# Mutating a minibinder against GlcNAc-PI de-N-acetylase

The target is a bacterial GlcNAc-PI de-N-acetylase.

Target sequence: MKKSRKTRLIIMAHPDDPELSSGGTIAQWVQEGDVHYIIVSCGEKGTWDRNASPFMVAETREKEARSAARFLGVKKVVFLRKPDGAVDAEGCLKIELAVLIRHLKPYTIVTNDPWYRMFHPDHRATGHAVIEAIMIARDWHFCLSLVEVGLKPYRPRELLLTPTDRATFINDITTTYAKKMKAIKCHKSQLKLLPNWERRITQYLMDYGKKINATYAEGFHKMRV

Starting binder sequence: DDDDDAYDQRLRQQILAAALFAKLYEETDDPEDKKELKKILKKFLKFFKRFAKRTKNPKYKRELRRIIRFLERVLKRNRRR

Predicted complex (target, then binder):
Amino acid sequence: MKKSRKTRLIIMAHPDDPELSSGGTIAQWVQEGDVHYIIVSCGEKGTWDRNASPFMVAETREKEARSAARFLGVKKVVFLRKPDGAVDAEGCLKIELAVLIRHLKPYTIVTNDPWYRMFHPDHRATGHAVIEAIMIARDWHFCLSLVEVGLKPYRPRELLLTPTDRATFINDITTTYAKKMKAIKCHKSQLKLLPNWERRITQYLMDYGKKINATYAEGFHKMRV
Amino acid sequence: DDDDDAYDQRLRQQILAAALFAKLYEETDDPEDKKELKKILKKFLKFFKRFAKRTKNPKYKRELRRIIRFLERVLKRNRRR
Repeated sequence: MKKSRKTRLIIMAHPDDPELSSGGTIAQWVQEGDVHYIIVSCGEKGTWDRNASPFMVAETREKEARSAARFLGVKKVVFLRKPDGAVDAEGCLKIELAVLIRHLKPYTIVTNDPWYRMFHPDHRATGHAVIEAIMIARDWHFCLSLVEVGLKPYRPRELLLTPTDRATFINDITTTYAKKMKAIKCHKSQLKLLPNWERRITQYLMDYGKKINATYAEGFHKMRV
Repeated sequence: DDDDDAYDQRLRQQILAAALFAKLYEETDDPEDKKELKKILKKFLKFFKRFAKRTKNPKYKRELRRIIRFLERVLKRNRRR
């Protein structure tokens, strides 16, 4: 019998990142405790149509992300709505994230690996902002007046970075693979831009599964914080 | 001047946090979340009112009155469900 429930917080740059990176693991975690999302950017540049309205793209992607989150059983979804392509780790983002970390009190945080150079600049900026926000959230000297409103210093226990080329924790998702794939299908506007996405994602999950003698797995770079 | 720098940083962070929680409060449909966020916003409002009373800087007084009015409108709008 478990003595405590673990809250998990997924902080990602773009609306479809949580399901693509961690959907199988999230499907397991929602059965163990609360899972929350923070989505940093609107993803309004997620189209090749130069005539598409950025507002309409962002609204569509936000609806799709809420549907995927609801399907997986995610409890809260927060959209920060930073402009796509302009996420700035040095701006107010790290403060907003630190405040939300104090509020949500996550045991585990999952975010973009900022050292994985194959990714969009927003992923790099998001990962850096999260790492800084973790340090800010636990710093007793940061903004003492926030303590007066009940936002006390808080230290998460672990940080998981994904996708990564330096995985140190590989989680068997064989029993939740089907849930992951169904959640990804909620992102209809993005999937039509990705030919053979199901085969490519499945192969990626099988490659990780092979490392631990499982059919499907998700890989993370795990840090104690 | 050093006091002004400290007020600037503290005020900006508090206003940023209050605005963030006001947005979360307006967007949530969960009654339990709404109760919790309402408590947080009321604490921000009390803090800003206390700070507005004490500050001698007219720029800060003006900014504090602006966030106070904003939070009061947010809390009032959500009473009329």

All structures here are computed, and every statement about binding is a prediction drawn from a modelled interface, not a measurement.

## The central contacts of both helices

The first variant, L20->Y, replaces a leucine in the binder's first helix that rests against target E96 and L100. Predicted affinity after this mutation stands far below that of the parent sequence, meaning the best design so far. No reliable binding pose emerges, perhaps because the larger, rigid phenol ring cannot fit where leucine does.

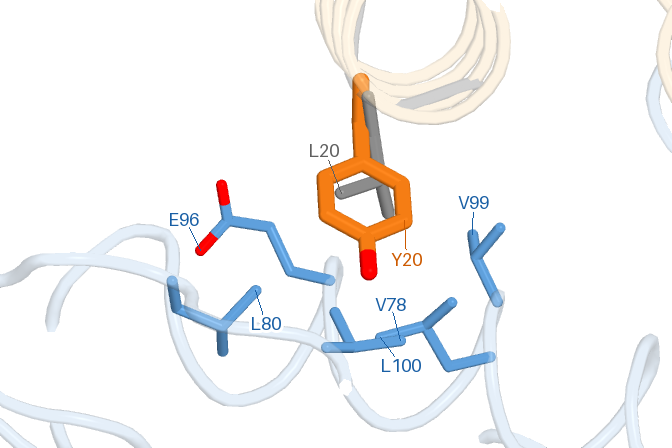
L20->Y laid onto the parent's pose near target E96, V99 and L100, with the old side chain gray, the new one orange and target residues blue. Throughout, dashed lines are the polar contacts of just the one model drawn; the text follows the consensus of the predictions, so the two can differ.

In the second helix, F47->L exchanges a ring lying against target S145 for a smaller hydrocarbon. The change seems to help predicted binding, and this variant becomes the parent sequence. Leucine still touches S145, while binder Q13 now meets target I95. Less bulk at position 47 may let the binder settle more comfortably.

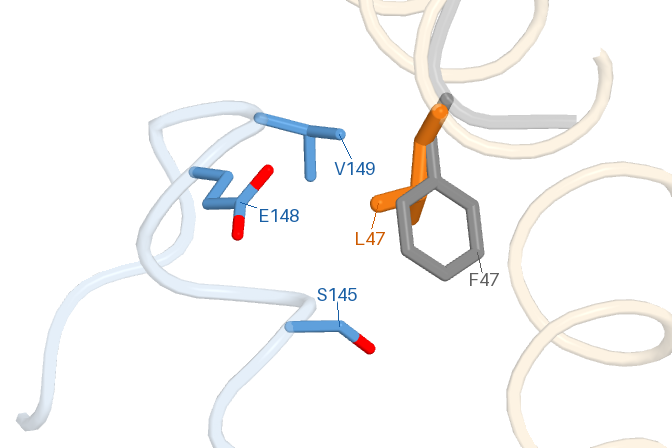
F47->L beside target S145, E148 and V149.

Q13->F puts an aromatic ring in place of that first-helix glutamine next to target I95. Per the model, it probably lowers affinity. Phenylalanine touches both I95 and F142 on the target, an apparently suitable hydrophobic pairing, so the contacts do not explain the loss.

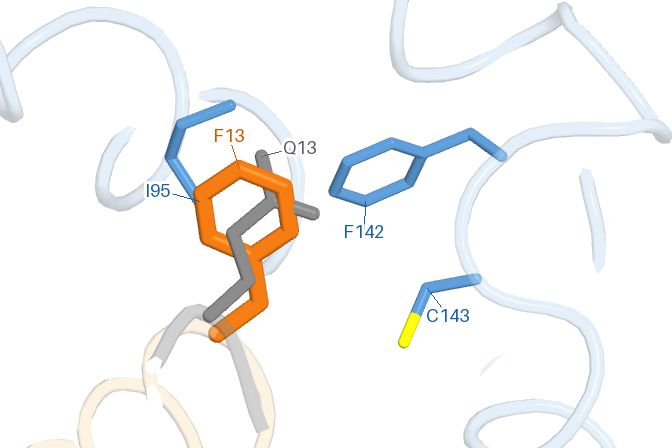
Q13->F near target I95, F142 and C143.

Q13->Y replaces the same glutamine, again at target I95. For this variant, predicted binding probably persists unchanged, and Q13 stays. Tyrosine reaches I95 and F142 just as phenylalanine does. Its hydroxyl may preserve a useful polarity shared with glutamine, although no hydrogen bond to the target appears.

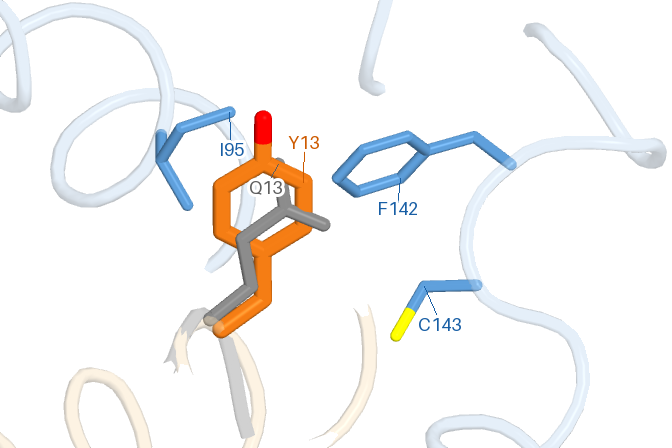
Q13->Y near target I95, F142 and C143.

K43->R alters a second-helix lysine that leans on target V149. Expected affinity afterwards is essentially unchanged, so the parent sequence keeps lysine. Arginine makes the same contact, plausibly because both residues offer a long aliphatic stem with a positive tip.

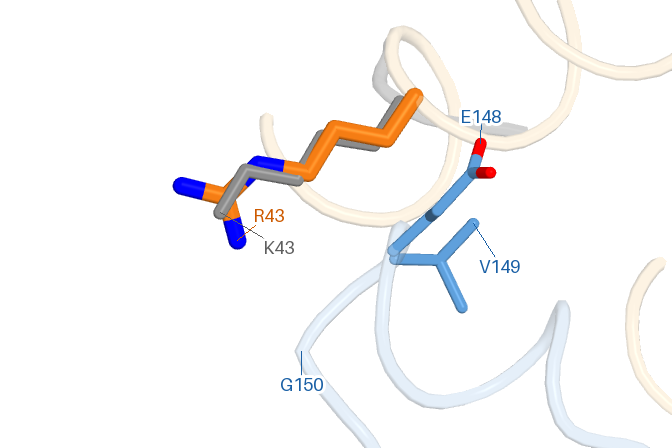
K43->R beside target E148, V149 and G150.

A17->W swaps a first-helix methyl group facing target V99 for an indole. If the binder is mutated this way, it is predicted to bind much less strongly. The model finds no dependable pose for the complex. Alanine probably marks a point of close approach that leaves no room for tryptophan.

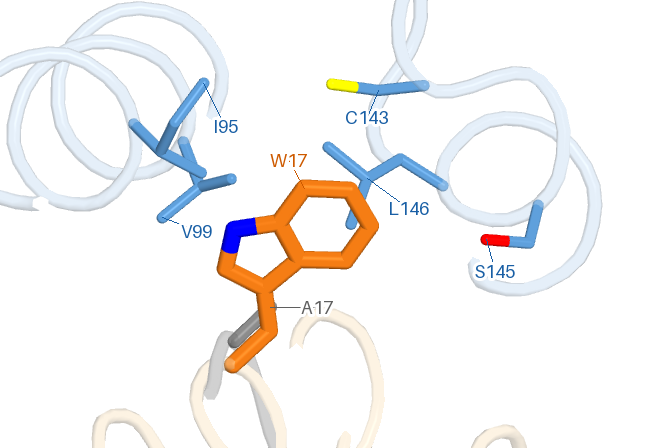
A17->W among target I95, V99, C143, S145 and L146.

## The contact with target R81

E27->R reverses the charge of a first-helix glutamate that forms a salt bridge with target R81. Computed affinity after the reversal falls below that of the parent sequence. Arginine hydrogen-bonds to the backbone of target F79 and lies against R81, while binder K23 moves away from R81. Replacing attraction with repulsion at position 27 probably outweighs these gains.

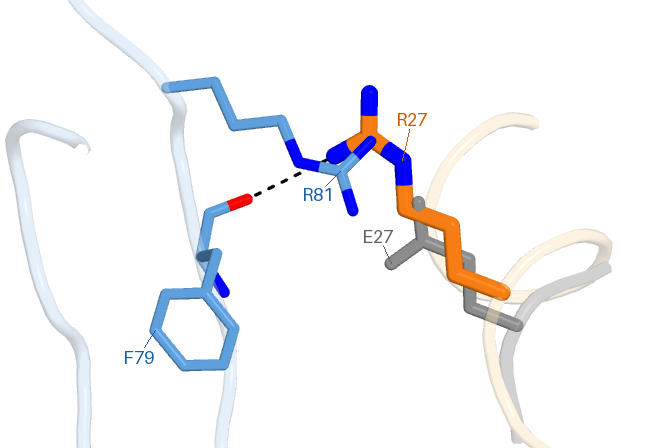
E27->R with target F79 and R81.

E27->Y substitutes a neutral ring for the same partner of target R81. In the model, this change seems to hurt binding. Tyrosine rests against R81 and hydrogen-bonds to it, and binder K23 again leaves its vicinity. Together with the arginine result, this suggests that negative charge matters more here than added contact area.

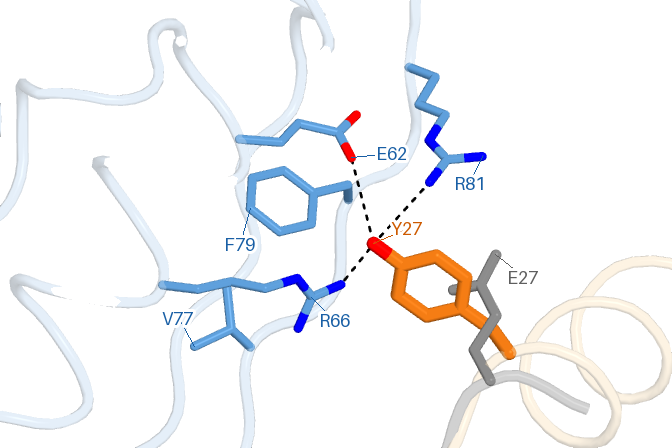
E27->Y near target R66, F79 and R81.

R10->Q/E27->D neutralizes a first-helix arginine with no stable target contact and shortens the acid paired with target R81. Per the model, the combination probably boosts affinity, and both mutations enter the parent sequence. Q10 touches target C143, D27 retains the salt bridge, and binder E36 gains one with target K76. Closer packing and better charge pairing could each contribute, but neither mutation is tested alone.

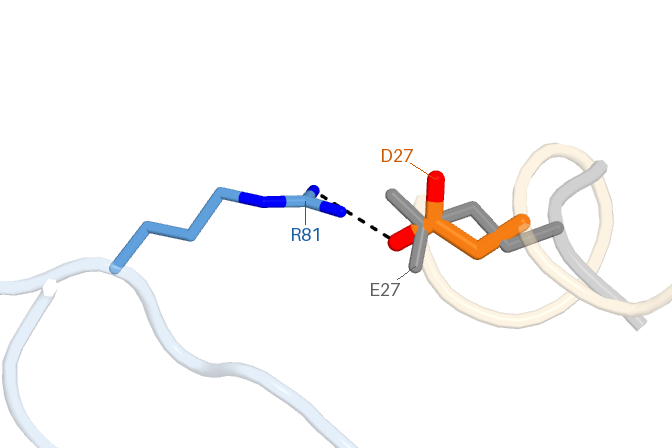
E27->D beside target R81.

K23->W/E36->Q removes two charges: first-helix K23 sits near the like-charged target R81, and second-helix E36 pairs with target K76 while touching H103. For this variant, predicted binding deteriorates sharply. W23 lies against target F79 and R81, and binder D27 gains a salt bridge to target R66. Q36 keeps the H103 contact but loses the K76 pairing. That loss, the bulk of tryptophan, or both may be responsible.

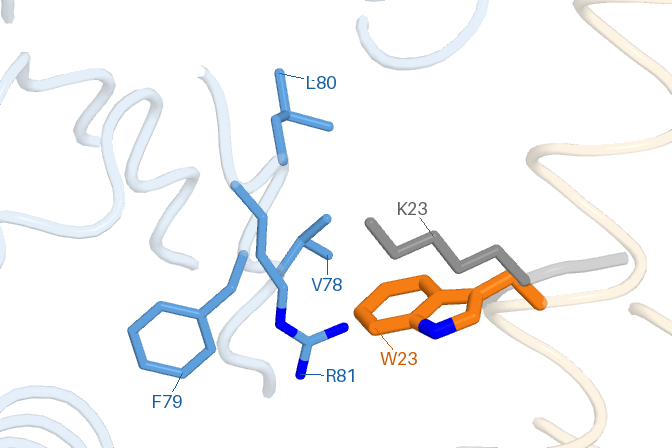
K23->W near target V78, F79, L80 and R81.

## The second helix and its surroundings

F44->Y/F51->A changes two second-helix rings. F44 nestles among target L146, V149 and L151, whereas F51 only grazes target S145. Modelled affinity after the pair is reduced. Y44 hydrogen-bonds to S145 and keeps V149 but leaves both leucines, and A51 makes no lasting contact. Some packing is gained elsewhere, yet binder Q14 loses its hydrogen bond to S145, Q13 its contact with target I95, and E36 its bridge to target K76. The hydroxyl may draw the ring out of its hydrophobic site, though removing F51 could also disturb the binder.

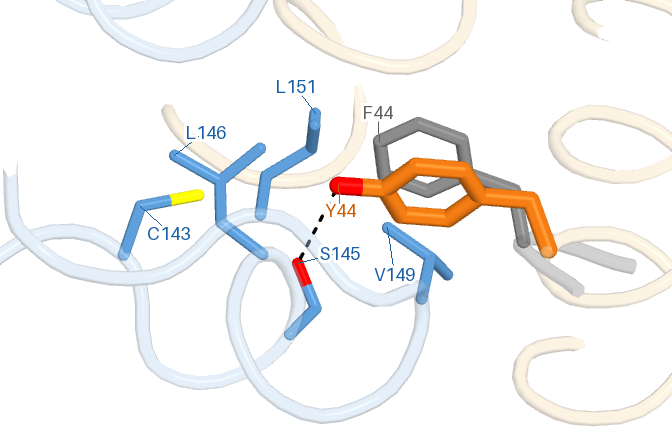
F44->Y among target S145, L146, V149 and L151.

L16->K/K43->F mutates a first-helix leucine set against target C92, I95 and E96, along with the lysine at target V149. With these mutations, the binder is expected to bind far less strongly. K16 keeps C92 and I95 but loses E96, despite their opposite charges, while F43 spreads over target S145, E148 and V149. Binder L20 gains target V99, but Q14 leaves target C143 and E36 leaves both K76 and H103. Partly burying a charge at 16 may be costly, and the ring at 43 may also shift the helix.

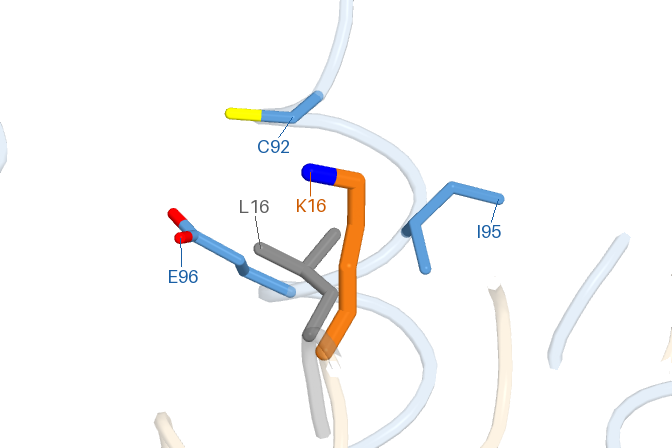
L16->K against target C92, I95 and E96.

D27->N/E36->L neutralizes the acids bridging to target R81 and K76, respectively. Predicted affinity then stands well below that of the parent sequence. N27 merely brushes R81, and L36 retains only the contact with target H103. The loss of both salt bridges is the likely cause, although their shares cannot be separated.

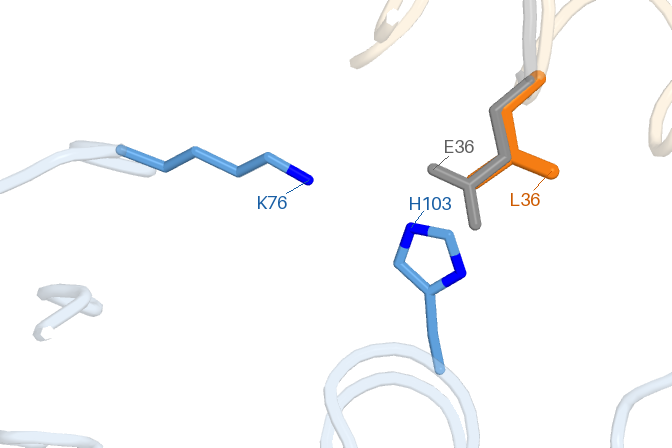
E36->L near target K76 and H103.

T55->S trims a methyl group from a binder loop residue that has no persistent contact with the target. The change seems to do nothing to computed binding and is not carried forward. Serine likewise stays clear of the target, as expected for a conservative substitution outside the interface.

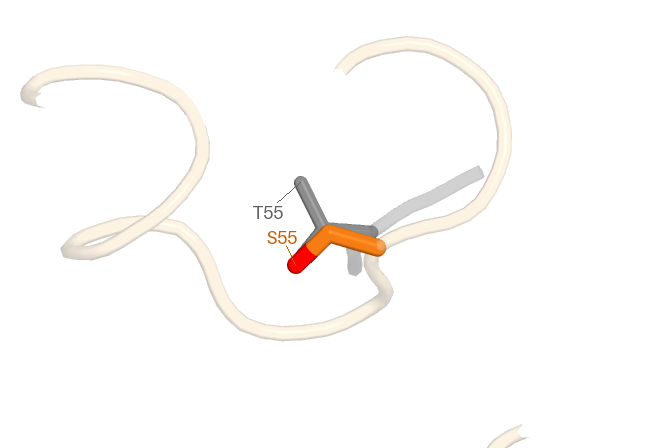
T55->S, with no target residue close enough to be drawn.

K43->T/L47->H alters the second-helix residues touching target V149 and S145, respectively. Per the model, the pair probably lowers affinity. T43 still meets V149, but H47 only skims target S145 and E148. Binder L20 gains target V99, while E36 loses target H103. The polar imidazole may pack less well than leucine, and threonine may weaken the helix, but the effects are not isolated.

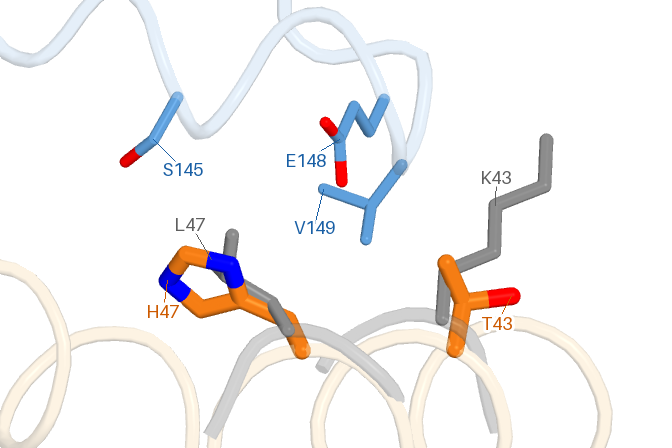
K43->T/L47->H near target S145, E148 and V149.

## The interface as a whole

The best design carries R10->Q/E27->D/F47->L. Its interface is modelled with confidence, and its predicted binding is far better than that of the starting design.

Final binder sequence: DDDDDAYDQQLRQQILAAALFAKLYEDTDDPEDKKELKKILKKFLKLFKRFAKRTKNPKYKRELRRIIRFLERVLKRNRRR

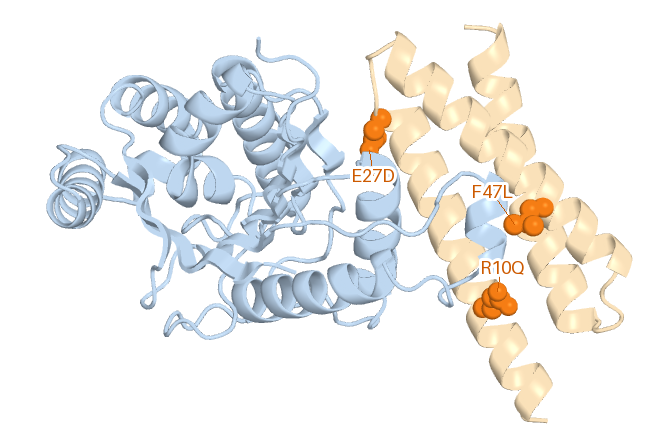
The final complex, with the target pale blue, the binder pale orange and the side chains that differ from the start as orange spheres.

The predictions favor a snug, largely hydrophobic center. Binder L16, A17, L20 and F21 cover the target helix running from C92 to H103, and F44 sits among target L146, V149 and L151. Alanine at 17 and leucine at 20 are strongly preferred to the large aromatics tried, and leucine suits position 47 better than phenylalanine. Paired mutations also caution against a charge at 16, a hydroxyl at 44 or histidine at 47.

Around this center, the models favor acids at binder positions 27 and 36, facing target R81 and K76, although the evidence for 36 comes only from paired mutations. Binder D33 and R50 form further salt bridges, with target K76 and E148, and Q14 hydrogen-bonds to target S145, but these positions are untested. Glutamine serves at 10, glutamine or tyrosine at 13, and lysine or arginine at 43. Above all, the predictions argue against crowding the center or trading a salt bridge for extra surface contact.